Antibody Fv variants against a DUF3906 family protein

Target, a DUF3906 family protein from Bacillales: MSKQEELFLYRVQVKEETKGTMYIVVLAPSDEKAFAFAEQELERHMIVTPKVKEWLLLEKRRVHSGSGYVIDPTETE

Starting Fv (heavy chain H: and light chain L:, each numbered sequentially; unprefixed residues are the target's): VH: EVQLQQSGAEVVRSGASVKLSCTASGFSFKRATMHWVKQRPEKGLEWIGWIFKDSDIDYVPKFQGKATMTADTSSNTAYLQLSSLTSEDTAVYYCNAYFYVGRRFMDYWGQGTLVTVSA VL: DIVMTQSQKFMSTSVGDRVSITCKASQNIDGWVAWYQQKPGQSPKLMIYSDSRRHTGVPDRFTGSGSGTDFTLTISNMQSEDLADYFCQQRFTDPLTFGAGTKLELK

In silico complex, binder last:
Amino acid sequence: MSKQEELFLYRVQVKEETKGTMYIVVLAPSDEKAFAFAEQELERHMIVTPKVKEWLLLEKRRVHSGSGYVIDPTETE
Amino acid sequence: EVQLQQSGAEVVRSGASVKLSCTASGFSFKRATMHWVKQRPEKGLEWIGWIFKDSDIDYVPKFQGKATMTADTSSNTAYLQLSSLTSEDTAVYYCNAYFYVGRRFMDYWGQGTLVTVSA
Amino acid sequence: DIVMTQSQKFMSTSVGDRVSITCKASQNIDGWVAWYQQKPGQSPKLMIYSDSRRHTGVPDRFTGSGSGTDFTLTISNMQSEDLADYFCQQRFTDPLTFGAGTKLELK
Repeated sequence: MSKQEELFLYRVQVKEETKGTMYIVVLAPSDEKAFAFAEQELERHMIVTPKVKEWLLLEKRRVHSGSGYVIDPTETE
Repeated sequence: EVQLQQSGAEVVRSGASVKLSCTASGFSFKRATMHWVKQRPEKGLEWIGWIFKDSDIDYVPKFQGKATMTADTSSNTAYLQLSSLTSEDTAVYYCNAYFYVGRRFMDYWGQGTLVTVSA
Repeated sequence: DIVMTQSQKFMSTSVGDRVSITCKASQNIDGWVAWYQQKPGQSPKLMIYSDSRRHTGVPDRFTGSGSGTDFTLTISNMQSEDLADYFCQQRFTDPLTFGAGTKLELK
């Protein structure tokens, strides 16, 4: 019954028409919230409204002490 | 032409285990959160948990110890193992692929696998 | 857990009618509701998600609405192929939970 079991560390990829590929990390309780938060973060980052071509979920992991990801640029799909 | 093809119906003895499969085609398996759902007529639809790729997993608490989810990303197949079977486990089990593309979620369901637990 | 309540188990309707199926959440779910259609012997089919967005291929006679805790699936100009069970689901937080369903029947 711990609140810690309800949050996940997400890493998503976005392909934006002008900026190209970006990676966004958010904490969220679900996939829906994760992409909603990621869209908000992208909006805050860009001066103009983003024109997104693609979103991709890359990583999703329960939050606890020691949670994290290795981001290895040589291991793309 | 997204498809989720689930393994065939099972009749299994109380106390035994069963392993169900769900094979995906027509999309990138690594993009999707794979969910498992149990359906009984009197209890409705119950979410079991989800698996992302082959290592990120979360279970609804009541299914911890009962259900074990695994996946083989090279064969685009998700698995659900049910252990210590009782009559309460008799149900149809669905796999579901859920993923975000083009600023919308896509949702696909397998055809369901009936598991019948006999005494 | 968030409880999703569909107070009507059965609803009688006729072809051409406007039908409204309701669902109440036990707490505010910020519009993160989905609606599924299920016909006998078939898997659930997503109709509406994120409150009012139609899933691909869903006819525009299906509309979702609501706010806070009260949500409605409306079928305008009901067709015979729309006779099915309809389930709401909250997608606000895990565990994702379903309503008990509402079965549409002909009068």

All structures and binding outcomes here are computed predictions, with no laboratory measurement behind them.

1. H:D58Q/H:F105M/L:R91I is predicted to impair binding severely. The substitutions remove salt bridges from H:Asp58 (CDR-H2) to target Arg62 and from L:Arg91 (CDR-L3) to Glu32, along with the H:Phe105 ring (CDR-H3) that lies against Asp31, Glu32 and Phe35. The variant cannot be placed reliably on the target, and the three losses cannot be separated. The starting design remains the current lead.

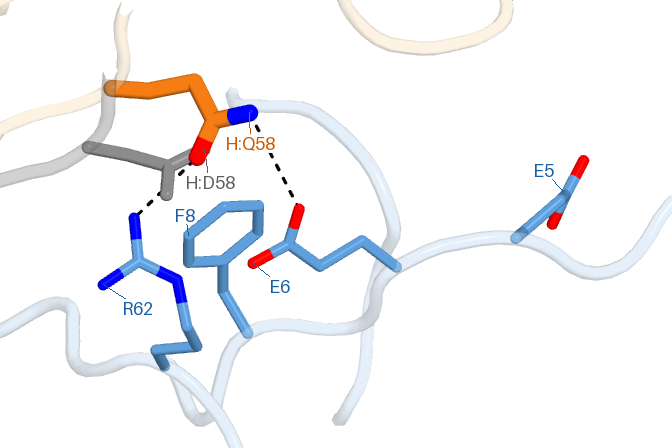
H:D58Q near target Glu6, Phe8 and Arg62, with the old side chain gray, the new one orange and target residues blue, as in all close-ups. The close-ups each come from a single predicted structure, whose polar contacts are dashed; only those that persist from model to model count as bonds in the text.

2. With H:F52Y/L:F92M/L:D94E, predicted binding is essentially unchanged. In CDR-H2, H:Tyr52 keeps the ring's contacts and adds hydrogen bonds to the backbone of Leu57 and Leu58, but H:Asp56 loses its hold on Lys60 and Arg61. In CDR-L3, L:Met92 only grazes the target, while L:Glu94 meets Phe8 but approaches the like-charged Glu6. Gains and losses may cancel, and none of the substitutions is kept.

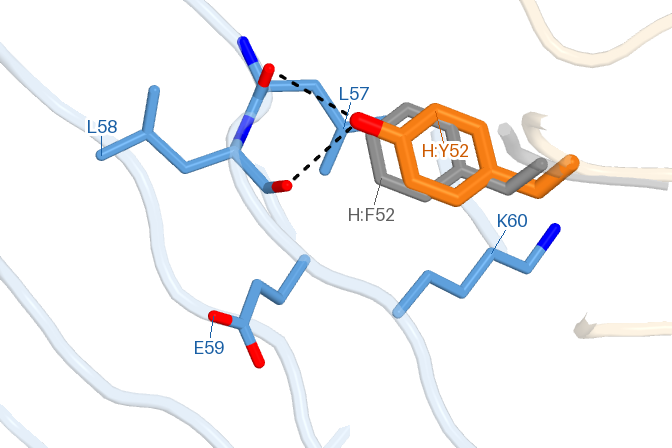
H:F52Y beside target Leu57, Leu58, Glu59 and Lys60.

3. L:F92Y leaves predicted binding about the same. L:Phe92 only brushes Pro29, Ser30 and Lys33, and tyrosine settles against Lys33. That extra contact appears to be worth little, so the current lead stands.

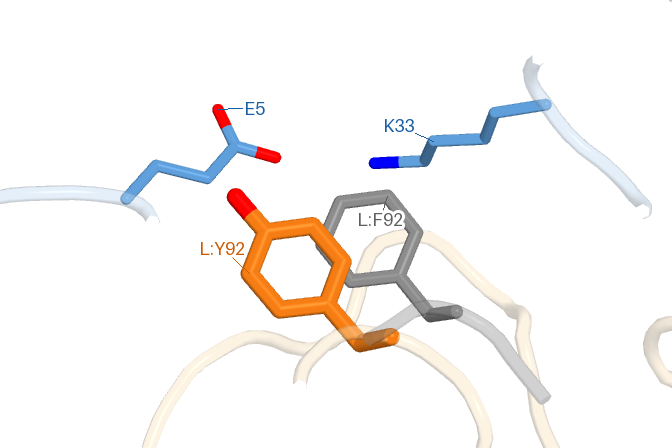
L:F92Y with target Glu5 and Lys33.

4. H:R103P is predicted to improve binding. In CDR-H3, H:Arg103 forms a salt bridge with Glu39, whereas proline makes no lasting contact, so the contacts do not explain the gain. Proline restricts the backbone and may hold the loop in a useful shape. This variant becomes the current lead.

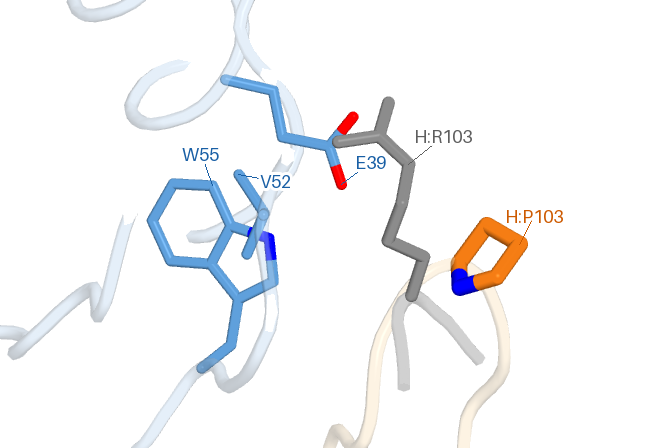
H:R103P near target Glu39, Val52 and Trp55.

5. Predicted binding is unchanged by L:F92V. In the current lead, L:Phe92 rests against Glu5; the smaller valine only skims Glu5, Pro29 and Lys33. Since neither adding a hydroxyl nor removing the ring matters much, this position seems tolerant. Phenylalanine stays.

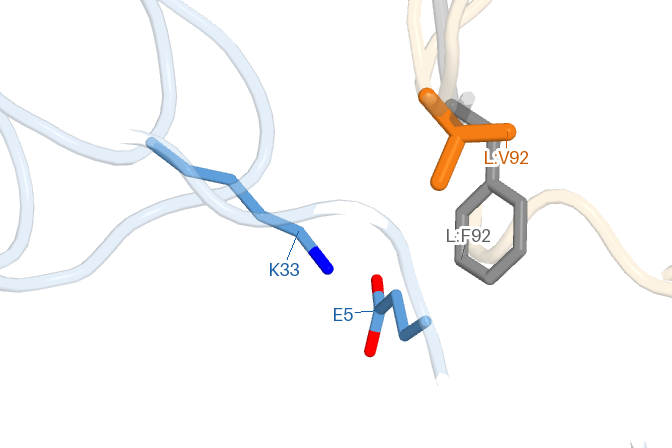
L:F92V with target Glu5 and Lys33.

6. H:Y98L reduces predicted binding. H:Tyr98 in CDR-H3 both lies against Glu32 and hydrogen-bonds to it, while leucine manages only a glancing contact with Asp31. This acidic stretch of helix probably suits a long, flat side chain with a polar tip better than a purely nonpolar one. Tyrosine is retained.

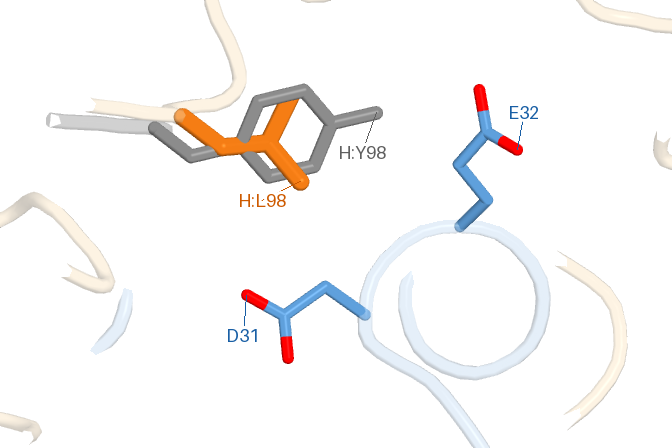
H:Y98L beside target Asp31 and Glu32.

7. For H:W50Y/H:Y100I/L:W32Y, predicted binding is greatly reduced. The new residues keep their nonpolar contacts: H:Tyr50 (CDR-H2) with Phe8 and Lys60, H:Ile100 (CDR-H3) with Phe35 and Trp55, and L:Tyr32 (CDR-L1) with Glu32 and Lys33. However, the hydrogen bond from H:Tyr100 to Glu39 disappears, and all three side chains shrink, perhaps covering their partners less fully. No single substitution can be blamed, and all are dropped.

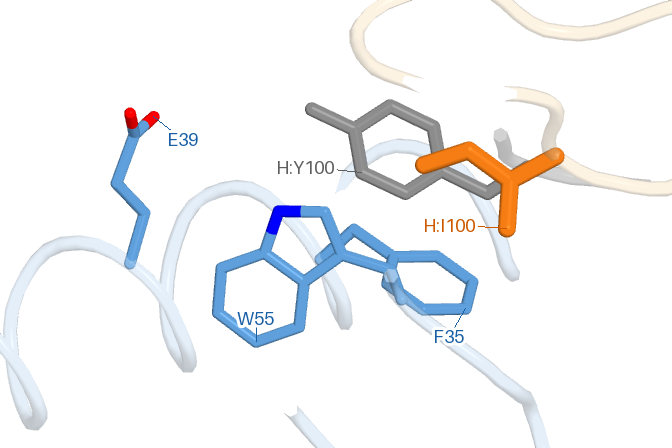
H:Y100I with target Phe35, Glu39 and Trp55.

8. H:T33R/H:D58Y/L:T93N is predicted to impair binding heavily. In the current lead, H:Thr33 (CDR-H1) hydrogen-bonds to Asp31, H:Asp58 touches Phe8 and pairs with Arg62 despite the nearby Glu6, and L:Thr93 (CDR-L3) is peripheral. The variant has no dependable binding geometry and is set aside. Crowding by arginine or the lost salt bridge could contribute.

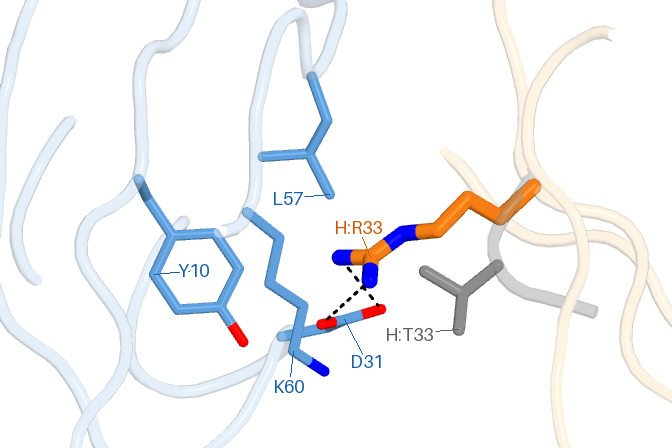
H:T33R among target Tyr10, Asp31, Leu57 and Lys60.

9. With H:F105H, predicted binding is sharply reduced. This substitution alone leaves the placement of the Fv uncertain. Histidine is also aromatic, but smaller and more polar, which suggests that the site formed by Asp31, Glu32 and Phe35 needs a hydrophobic ring despite its two acids. H:Phe105 stays.

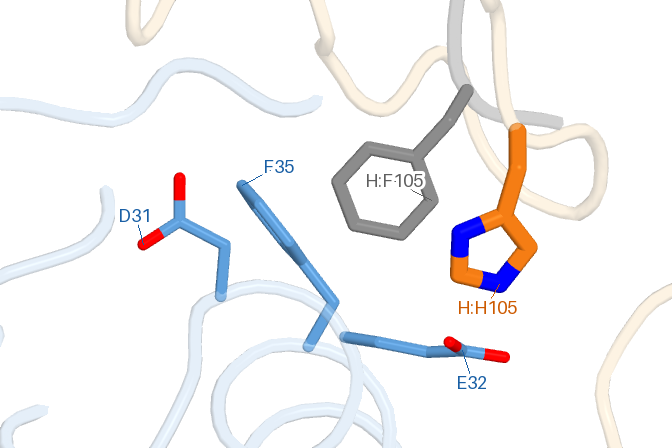
H:F105H against target Asp31, Glu32 and Phe35.

10. H:F52G/H:D56W/H:D58E, all in CDR-H2, greatly impairs predicted binding. Glycine removes the ring covering Leu57, Leu58 and Glu59, bulky tryptophan replaces the acid paired with Arg61, and glutamate lengthens the acid paired with Arg62. Any of these could disturb the fit along the target's strand, but no trustworthy complex emerges to show which. The current lead is kept.

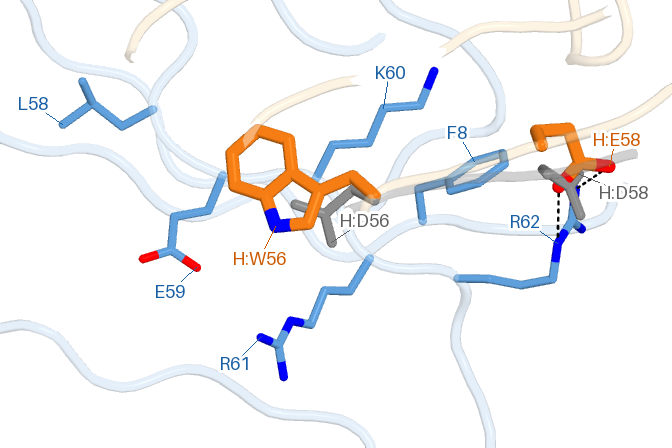
H:D56W/H:D58E near target Phe8, Lys60, Arg61 and Arg62.

11. Predicted binding is reduced by H:R31M. In the current lead, H:Arg31 (CDR-H1) touches Leu56 and hydrogen-bonds to the Trp55 backbone. Methionine preserves only the nonpolar contact, so arginine's charged, hydrogen-bonding tip probably matters. The substitution is not adopted.

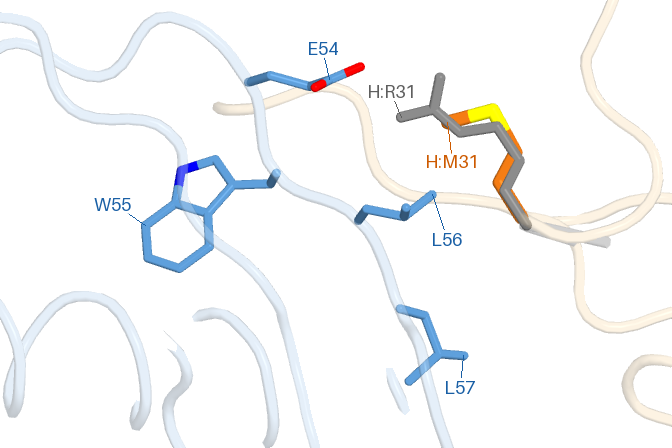
H:R31M beside target Glu54, Trp55 and Leu56.

12. With L:L96Y, predicted binding is improved. L:Leu96 in CDR-L3 has no stable contact with the target, whereas tyrosine reaches Ser30 and hydrogen-bonds to the Pro29 backbone. H:Asp58 also no longer sits close to Glu6. The added reach and hydroxyl plausibly put an idle position to work. This variant, which also carries H:R103P, becomes the current lead.

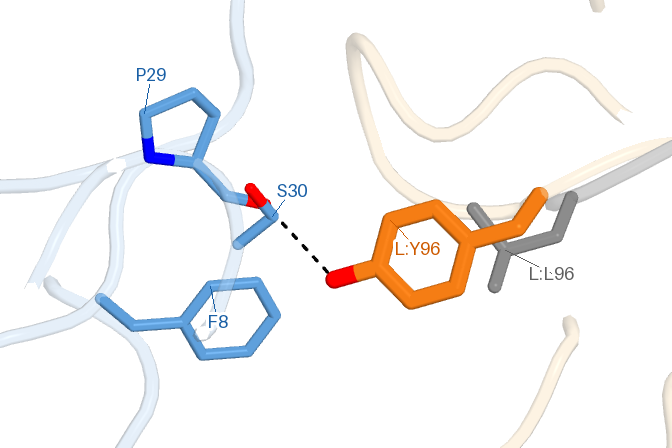
L:L96Y with target Phe8, Pro29 and Ser30.

13. L:W32Y/L:F92Y/L:T93N is predicted to impair binding. L:Tyr32 still meets Glu32 and Lys33, and L:Tyr92 gains a hydrogen bond to Glu5. But L:Asn93 loses threonine's contact with Lys3 and its hydrogen bond to the Glu6 backbone, while L:Asp1 and L:Gln27 also release the target's N-terminus. Because L:F92Y was neutral earlier, the other two substitutions are likelier causes. None is carried forward.

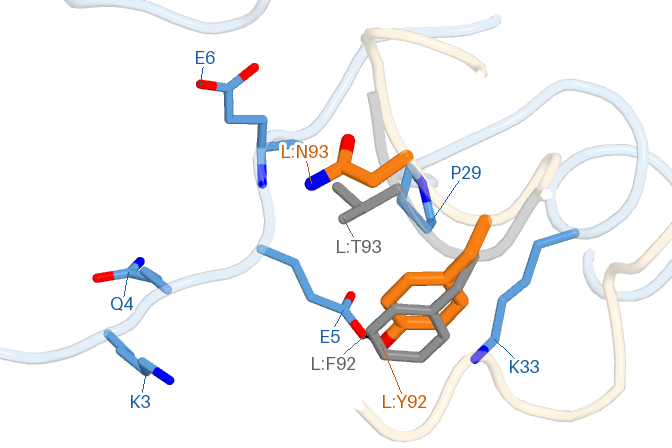
L:F92Y/L:T93N near target Lys3, Glu5, Glu6 and Lys33.

14. H:I57T makes no appreciable difference to predicted binding. Neither residue at this CDR-H2 position steadily touches the target, which may explain the tolerance. Elsewhere, H:Thr33 gains a hydrogen bond to Lys60 and L:Asp94 loses contact with Phe8. Isoleucine stays.

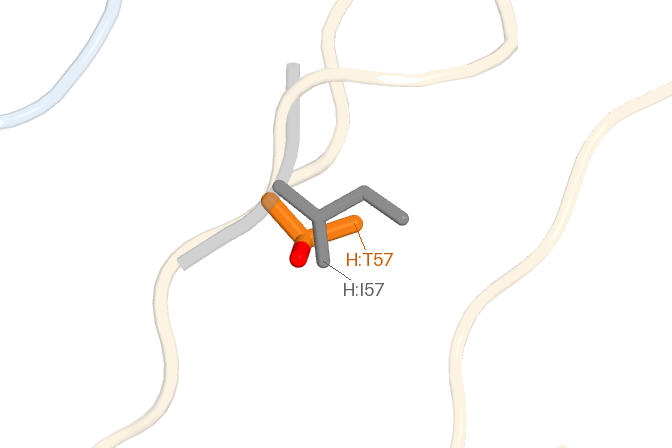
H:I57T, with no target residue near enough to be drawn.

15. With H:W50Q/H:F52M/L:Q27M, predicted binding is strongly reduced. H:Gln50 hydrogen-bonds to Lys60, as does H:Thr33, but tryptophan's broad contact with Phe8 and Lys60 is gone. H:Met52 still lies along the strand, touching Lys60 instead of Glu59. L:Met27 (CDR-L1) gives up glutamine's contacts with Ser2 and Lys3, and other contacts with Lys3 and Phe8 also vanish. The new hydrogen bonds apparently cannot offset these combined losses, and the current lead stands.

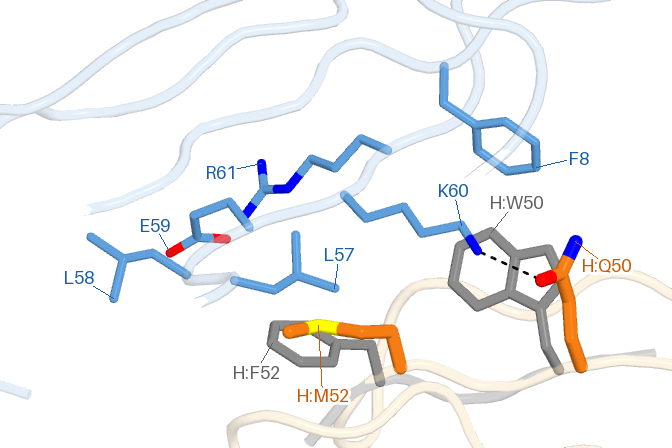
H:W50Q/H:F52M with target Phe8, Leu57, Leu58 and Lys60.

16. H:S55D/H:D56L/H:V101N is predicted to improve binding. In CDR-H2, H:Asp56 pairs with Arg61 but sits near the like-charged Glu59; leucine instead nestles against Phe8, Lys60 and Arg62. H:Asp55 and H:Asn101 (CDR-H3), like their predecessors, make no persistent contact. The Fv shifts: H:Lys53 gains a salt bridge to Glu59, and H:Thr33 and H:Phe52 engage Lys60, while H:Arg31 and H:Tyr98 each lose a hydrogen bond and H:Phe52 leaves Leu58. Trading repulsion for nonpolar contact is a plausible explanation, though leucine is never tested alone. All three substitutions are kept.

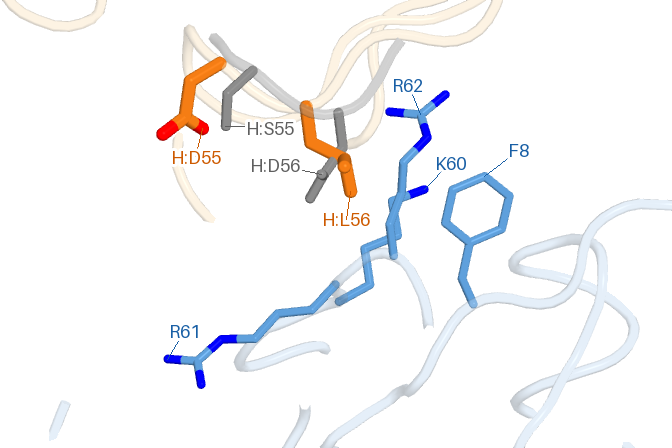
H:S55D/H:D56L near target Phe8, Lys60, Arg61 and Arg62, with the old binder superimposed on the new pose.

The best design overall is variant 16, which carries H:S55D/H:D56L/H:V101N/H:R103P/L:L96Y. Its interface is modelled with confidence, and its predicted binding is greatly improved over the start.

Final Fv: VH: EVQLQQSGAEVVRSGASVKLSCTASGFSFKRATMHWVKQRPEKGLEWIGWIFKDDLIDYVPKFQGKATMTADTSSNTAYLQLSSLTSEDTAVYYCNAYFYNGPRFMDYWGQGTLVTVSA VL: DIVMTQSQKFMSTSVGDRVSITCKASQNIDGWVAWYQQKPGQSPKLMIYSDSRRHTGVPDRFTGSGSGTDFTLTISNMQSEDLADYFCQQRFTDPYTFGAGTKLELK

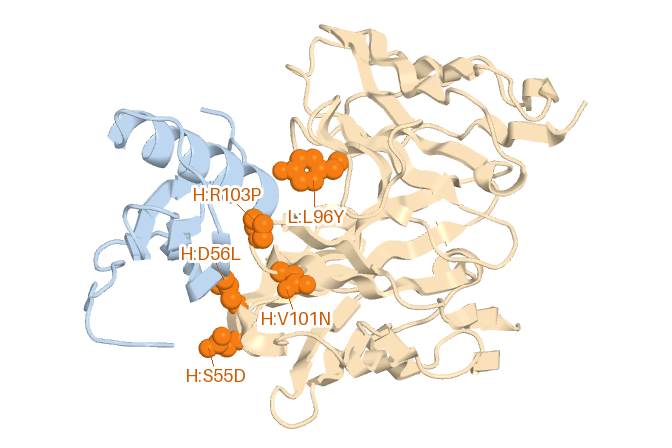
The final complex, with the target pale blue, the binder pale orange and side chains that differ from the start as orange spheres.

Against the helix bearing Asp31, Glu32 and Phe35, the predictions favor aromatic residues supported by polar partners. Single substitutions support keeping the hydrophobic ring of H:Phe105 and the hydrogen-bonding ring of H:Tyr98. H:Tyr100 covers Phe35 and Trp55, L:Trp32 covers Glu32 and Lys33, and L:Arg91 pairs with Glu32, although these three were only changed in combinations.

Along the strand ending near Arg62, the predictions favor large nonpolar side chains at H:Trp50, H:Phe52 and H:Leu56, flanked by complementary charges: H:Lys53 for Glu59 and H:Asp58 for Arg62. Here too the evidence comes from combined substitutions. Three other preferences are isolated: arginine at H:31, which finally reaches the Leu58 backbone and Glu77; proline at H:103; and tyrosine at L:96, which finally hydrogen-bonds to Glu5. L:92 and H:57 appear tolerant but offered no predicted gain.

The predictions argue against shrinking the central aromatic residues, making H:105 polar, or removing the hydrogen-bonding groups at H:31 and H:98. Not every salt bridge needs preserving, since two of the steps that improve predicted binding give one up.